# Substitutions in an antibody Fv against methionyl-tRNA formyltransferase

The target is methionyl-tRNA formyltransferase from Liberibacter africanus: MEMAIAEKIAKDETRVDFFQSAENVHNHIRALSPFPGAWLEMMIGSKCERVKLLESQLVDGVGMPGEIIDKNFTIACSHGAVCIMRLQRAGGKALNIEDLILGSSIIVGCIVG

The starting Fv, numbered sequentially along each chain, is: VH: QVQLVQSGAEVKKPGSSVKVSCKASGGTFSNQAISWVRQAPGQGLEWMGWIIPINGKTNYAQKFQGRVIITADESSNTAYMELNSLKSEDTAVYYCAKRGGYSYRNGVEIGPSNSMIWGQGTMVTVSS VL: DIVLTQTPLSLPVSLGDQASISCRSSQSLLDKNGNAEYHWYLQKPGQSPKLLIYKDSNLDSGVPDRFSGSGSGTDFTLKISRVEAEDLGVYFCSQLVNGGVYTFGAGTKLELK

Every structure and every effect on binding here is a computational prediction, not a measurement.

1. Heavy-chain N55Y is predicted to bind about as well as the starting design. N55, in CDR-H2, has no stable contact, whereas the tyrosine lies against target F19, I111, V112 and G113 and hydrogen-bonds to the backbone of V112 and G113. Losses elsewhere may offset this: heavy-chain K57 gives up its salt bridge to target D17, and heavy-chain R99 its packing against target E67. The starting design remains the current lead.

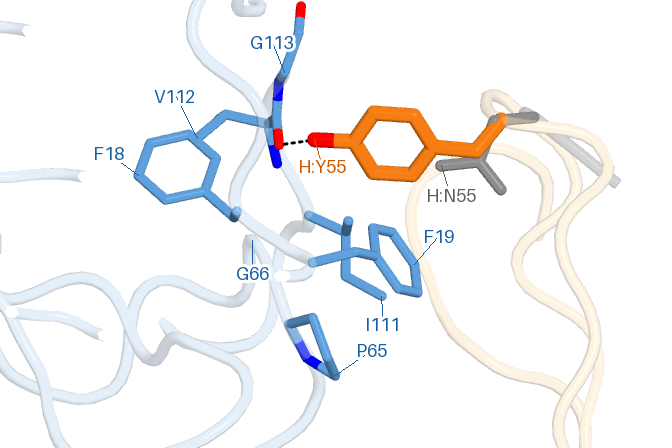
Heavy-chain N55Y, with the old side chain in gray, the new one in orange, and target residues including F19, I111, V112 and G113 in blue. Dashes in these pictures mark polar contacts in a single prediction; a bond that most other predictions lack is treated as absent in the text.

2. Following heavy-chain N31S, the target is expected to be bound about as well as by the current lead. Serine keeps this CDR-H1 position's main-chain hydrogen bond to target I111 but loses touch with target C110, while heavy-chain N106 meets target L102. The asparagine side chain seems to contribute little. The substitution is not kept.

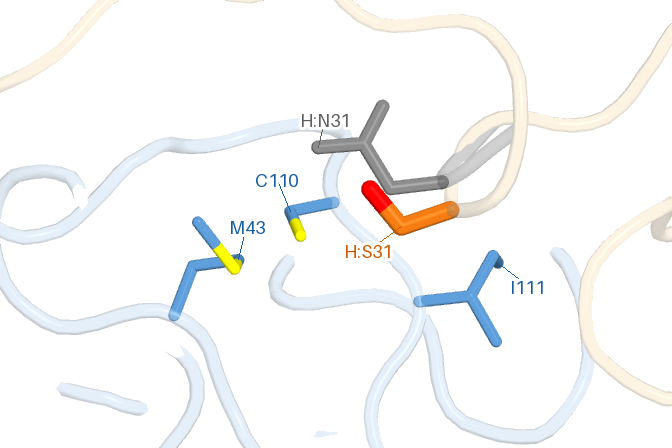
Heavy-chain N31S beside target M43, C110 and I111.

3. Heavy-chain R99L makes the modelled antibody far less sticky toward the target. The CDR-H3 arginine rests against target E67 and forms a salt bridge with it; leucine, shorter and uncharged, finds no lasting partner. Losing that charge pair probably explains the drop, despite a new contact between heavy-chain Q32 and target G109. R99 stays.

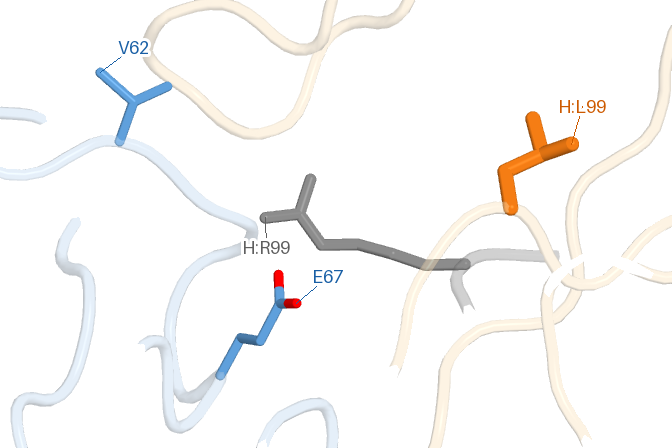
Heavy-chain R99L with target V62 and E67.

4. Heavy-chain I52M with light-chain N98L is computed to lower affinity. Methionine retains the isoleucine's contacts with target F19 and I111 and adds P65. In CDR-L3, N98 sits against target H79 and hydrogen-bonds to the target G80 backbone, whereas leucine only grazes target S78 and H79. Light-chain G99 and G100 also lose their main-chain bonds to target S78 and G63. The light-chain losses look the likelier cause, but this round cannot separate the substitutions, and neither is kept.

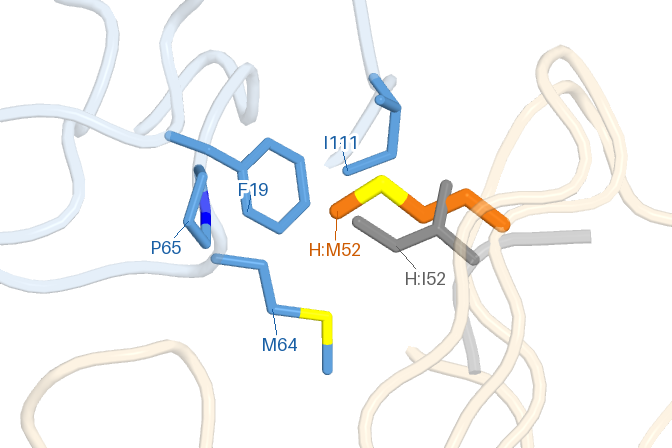
Heavy-chain I52M among target F19, M64, P65 and I111.

5. The takeaway for heavy-chain N31F is that predicted binding holds steady. The bond to target I111 and the contact with C110 persist, and the ring also reaches target E41, M42, M43 and C48. However, heavy-chain I52 leaves target F19, and light-chain N98 and G100 lose their bonds to target G80 and G63. These changes may cancel out, and the current lead stands.

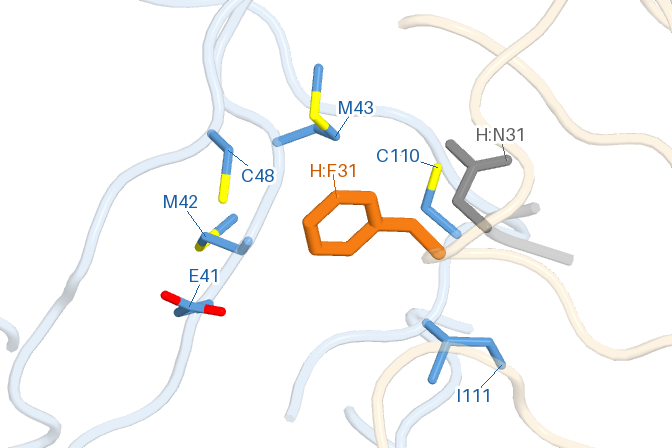
Heavy-chain N31F with target E41, M42, M43, C48, C110 and I111.

6. Heavy-chain K57R behaves as an improved binder in the prediction. Both residues form a salt bridge from CDR-H2 to target D17 and lean on target F19, so the contacts alone do not explain the gain. Arginine's broad, flat guanidinium group may fit the carboxylate and the ring better. This variant becomes the current lead.

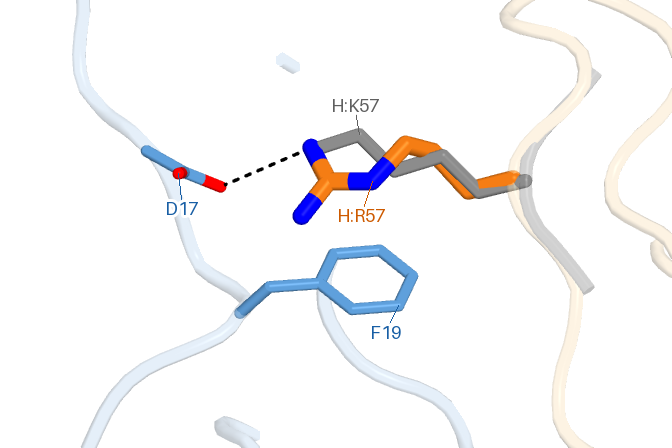
Heavy-chain K57R beside target D17 and F19.

7. After heavy-chain Y102I, the target is predicted to be bound better than by the current lead. This CDR-H3 position keeps its main-chain bond to target V108 but loses the tyrosine's packing there. New hydrogen bonds join the heavy-chain G107 backbone to target K71, and light-chain N98 to target H79. The benefit may be indirect, with the smaller, branched side chain letting the loops settle differently. I102 is carried forward alongside R57.

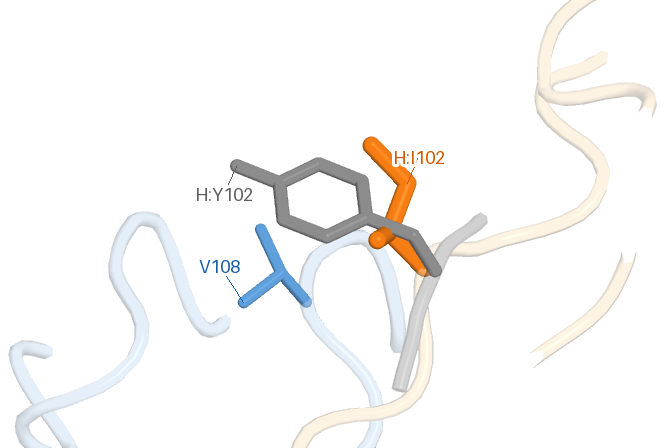
Heavy-chain Y102I next to target V108.

8. Light-chain G100R is expected to leave the antibody much less sticky. The glycine's main-chain bond to target G63 disappears, and arginine instead contacts target P65 and S78 and bonds to the backbone of C77 and S78. Heavy-chain W50 loses target P65. Light-chain K32 loses target V59 and its main-chain bond to target D60, though it now rests against D60. The added bulk probably displaces these neighbours, and glycine is retained.

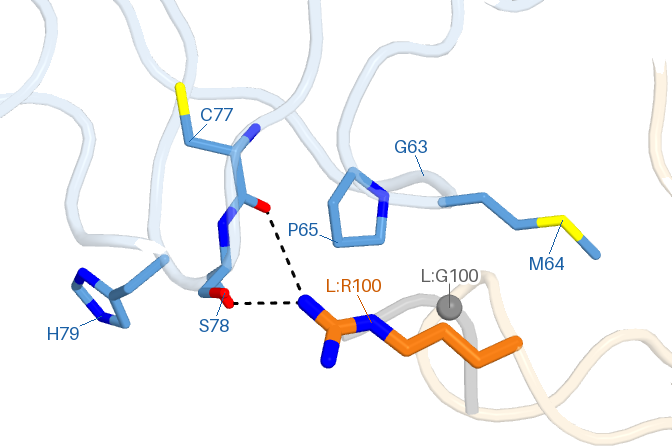
Light-chain G100R with target G63, P65, C77 and S78.

9. Heavy-chain R57K, a reversion, is predicted to be affinity-lowering. Lysine still pairs with target D17 and touches target F19, and heavy-chain R99 even gains packing against target E67, so the contacts again offer no explanation. The result agrees with round 6, now with heavy-chain I102 present, and arginine stays.

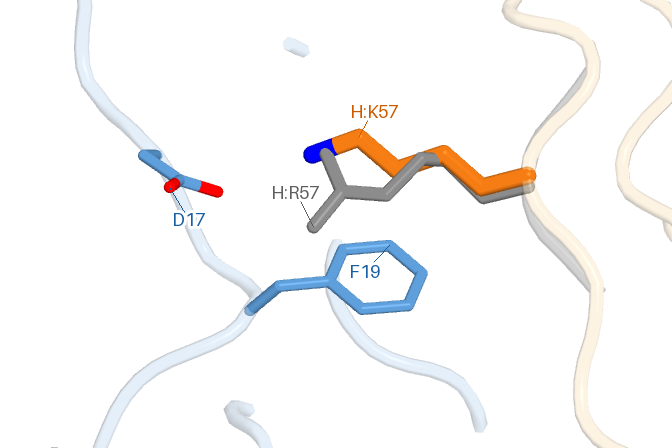
Heavy-chain R57K beside target D17 and F19.

10. For heavy-chain G107N, computed binding is essentially unchanged. The backbone hydrogen bond to target K71 survives, and the new side chain also lies against that lysine. This part of CDR-H3 apparently has room for asparagine but gains little from it. The current lead keeps its glycine.

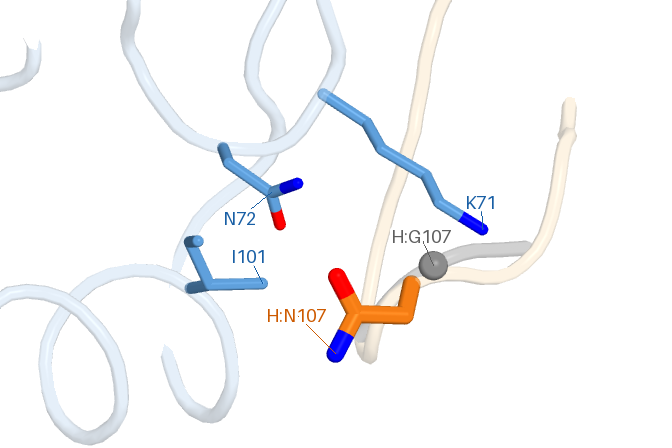
Heavy-chain G107N near target K71, N72 and I101.

11. Light-chain D31G with light-chain G100T is modelled as a weaker binder. D31 only brushes target D60 and G61, and glycine there makes no stable contact. T100 trades the main-chain bond to target G63 for contact with target P65. As in round 8, heavy-chain W50 loses P65 and light-chain K32 loses its hold on target V59 and D60. That resemblance points to position 100, although D31G may contribute. Both substitutions are dropped.

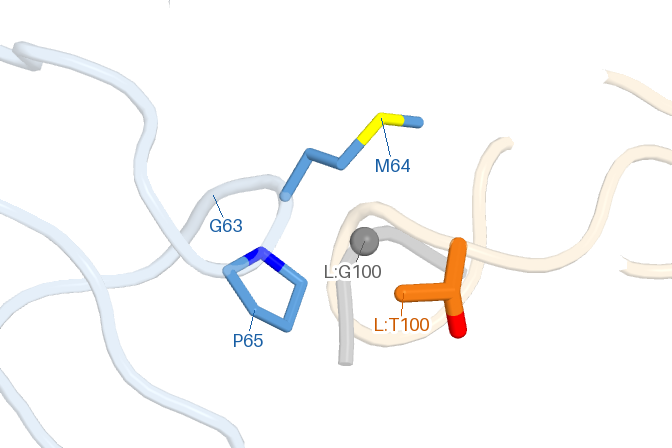
Light-chain G100T with target G63, M64 and P65.

12. With heavy-chain A33L and light-chain L30R, the target is expected to be bound far worse than by the current lead. L33 keeps the alanine's contact with target M64 and adds I111, while R30 loses the leucine's glancing contact with target D60 and G61. Heavy-chain N31 gains target M43, and heavy-chain I54 gains target E41 and C48, but heavy-chain W50 and light-chain K32 suffer the same losses as in round 11. A larger residue at 33 could be tilting the target, though neither substitution is tested alone. The pair is discarded.

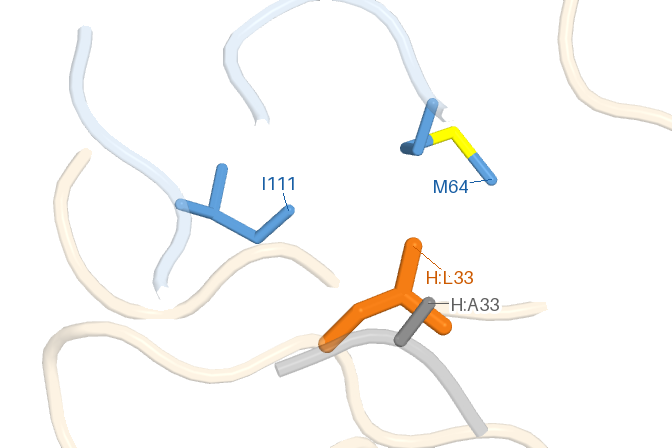
Heavy-chain A33L beside target M64 and I111.

13. Heavy-chain N31R with light-chain N35Q renders the antibody stickier in the prediction. R31 preserves the contact with target C110 and the main-chain bond to I111, reaches target M43, and adds side-chain hydrogen bonds to the backbone of target E41 and I111. Light-chain position 35 has no stable contact before or after. Arginine, a long hydrogen-bond donor, is the more plausible source of the gain, but the result belongs to the pair. Both enter the current lead.

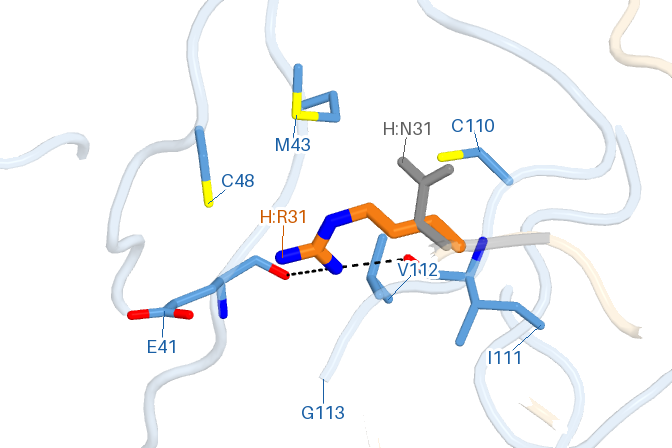
Heavy-chain N31R with target E41, M43, C110 and I111.

14. Light-chain N98L, this time alone, is computed to reduce affinity. Leucine cannot make the asparagine's hydrogen bonds to target H79 and the G80 backbone, and it merely skims target V62, S78 and H79. Light-chain E37 also loses target V62. The polar amide appears to matter here, which supports the reading of round 4 without clearing heavy-chain I52M. N98 stays.

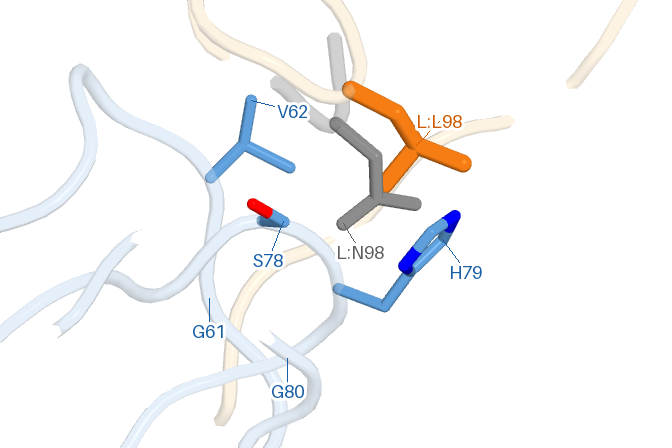
Light-chain N98L near target V62, S78, H79 and G80.

15. The takeaway for heavy-chain R31K is that predicted binding deteriorates. Lysine keeps the contacts with target M43 and C110 and the main-chain bond to I111, but loses the side-chain bonds to the backbone of target E41 and I111. Since the positive charge is preserved, the difference probably lies in the guanidinium group's ability to bridge backbone carbonyls. Arginine is retained.

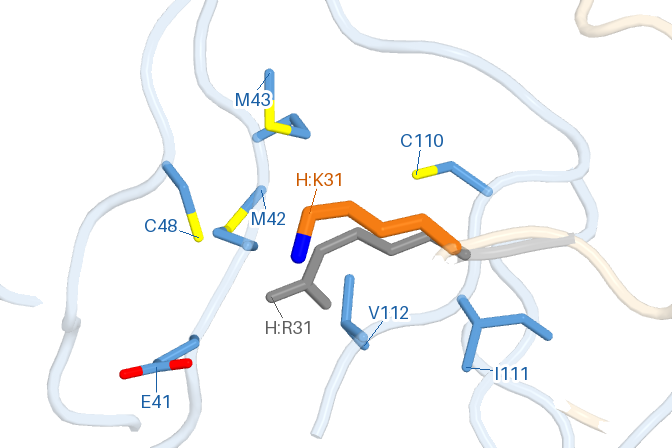
Heavy-chain R31K with target E41, M43, C110 and I111.

The best design overall comes from round 13 and carries heavy-chain N31R, K57R and Y102I with light-chain N35Q. It is predicted to bind far better than the starting Fv, and its interface is modelled with confidence.

Its sequence is: VH: QVQLVQSGAEVKKPGSSVKVSCKASGGTFSRQAISWVRQAPGQGLEWMGWIIPINGRTNYAQKFQGRVIITADESSNTAYMELNSLKSEDTAVYYCAKRGGISYRNGVEIGPSNSMIWGQGTMVTVSS VL: DIVLTQTPLSLPVSLGDQASISCRSSQSLLDKNGQAEYHWYLQKPGQSPKLLIYKDSNLDSGVPDRFSGSGSGTDFTLKISRVEAEDLGVYFCSQLVNGGVYTFGAGTKLELK

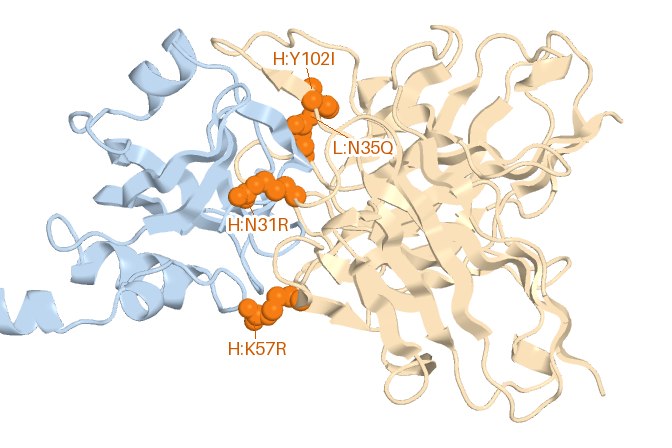
The final complex, with the target in pale blue, the antibody in pale orange, and the side chains that differ from the start as orange spheres.

On the heavy chain, the predictions favor arginine at 99 and 57, paired with target E67 and D17, and at 31, where it reaches the backbone of target E41 and I111. Lysine is a poorer substitute at 31 and 57. Heavy-chain A33, W50 and I52 cover the hydrophobic patch formed by target F19, M64, P65 and I111. CDR-H3 makes main-chain bonds to target I101, I106 and V108, with isoleucine preferred over tyrosine at heavy-chain 102.

On the light chain, they favor asparagine at 98 for hydrogen bonding to target H79 and G80, and glycine at 100 for a close backbone approach to target G63. The things to avoid are leucine in place of heavy-chain R99 or light-chain N98, and added bulk at light-chain 100 or, less certainly, heavy-chain 33. Extra contact alone, as with tyrosine at heavy-chain 55 or phenylalanine at heavy-chain 31, brings no predicted benefit when existing salt bridges or backbone hydrogen bonds are lost in exchange.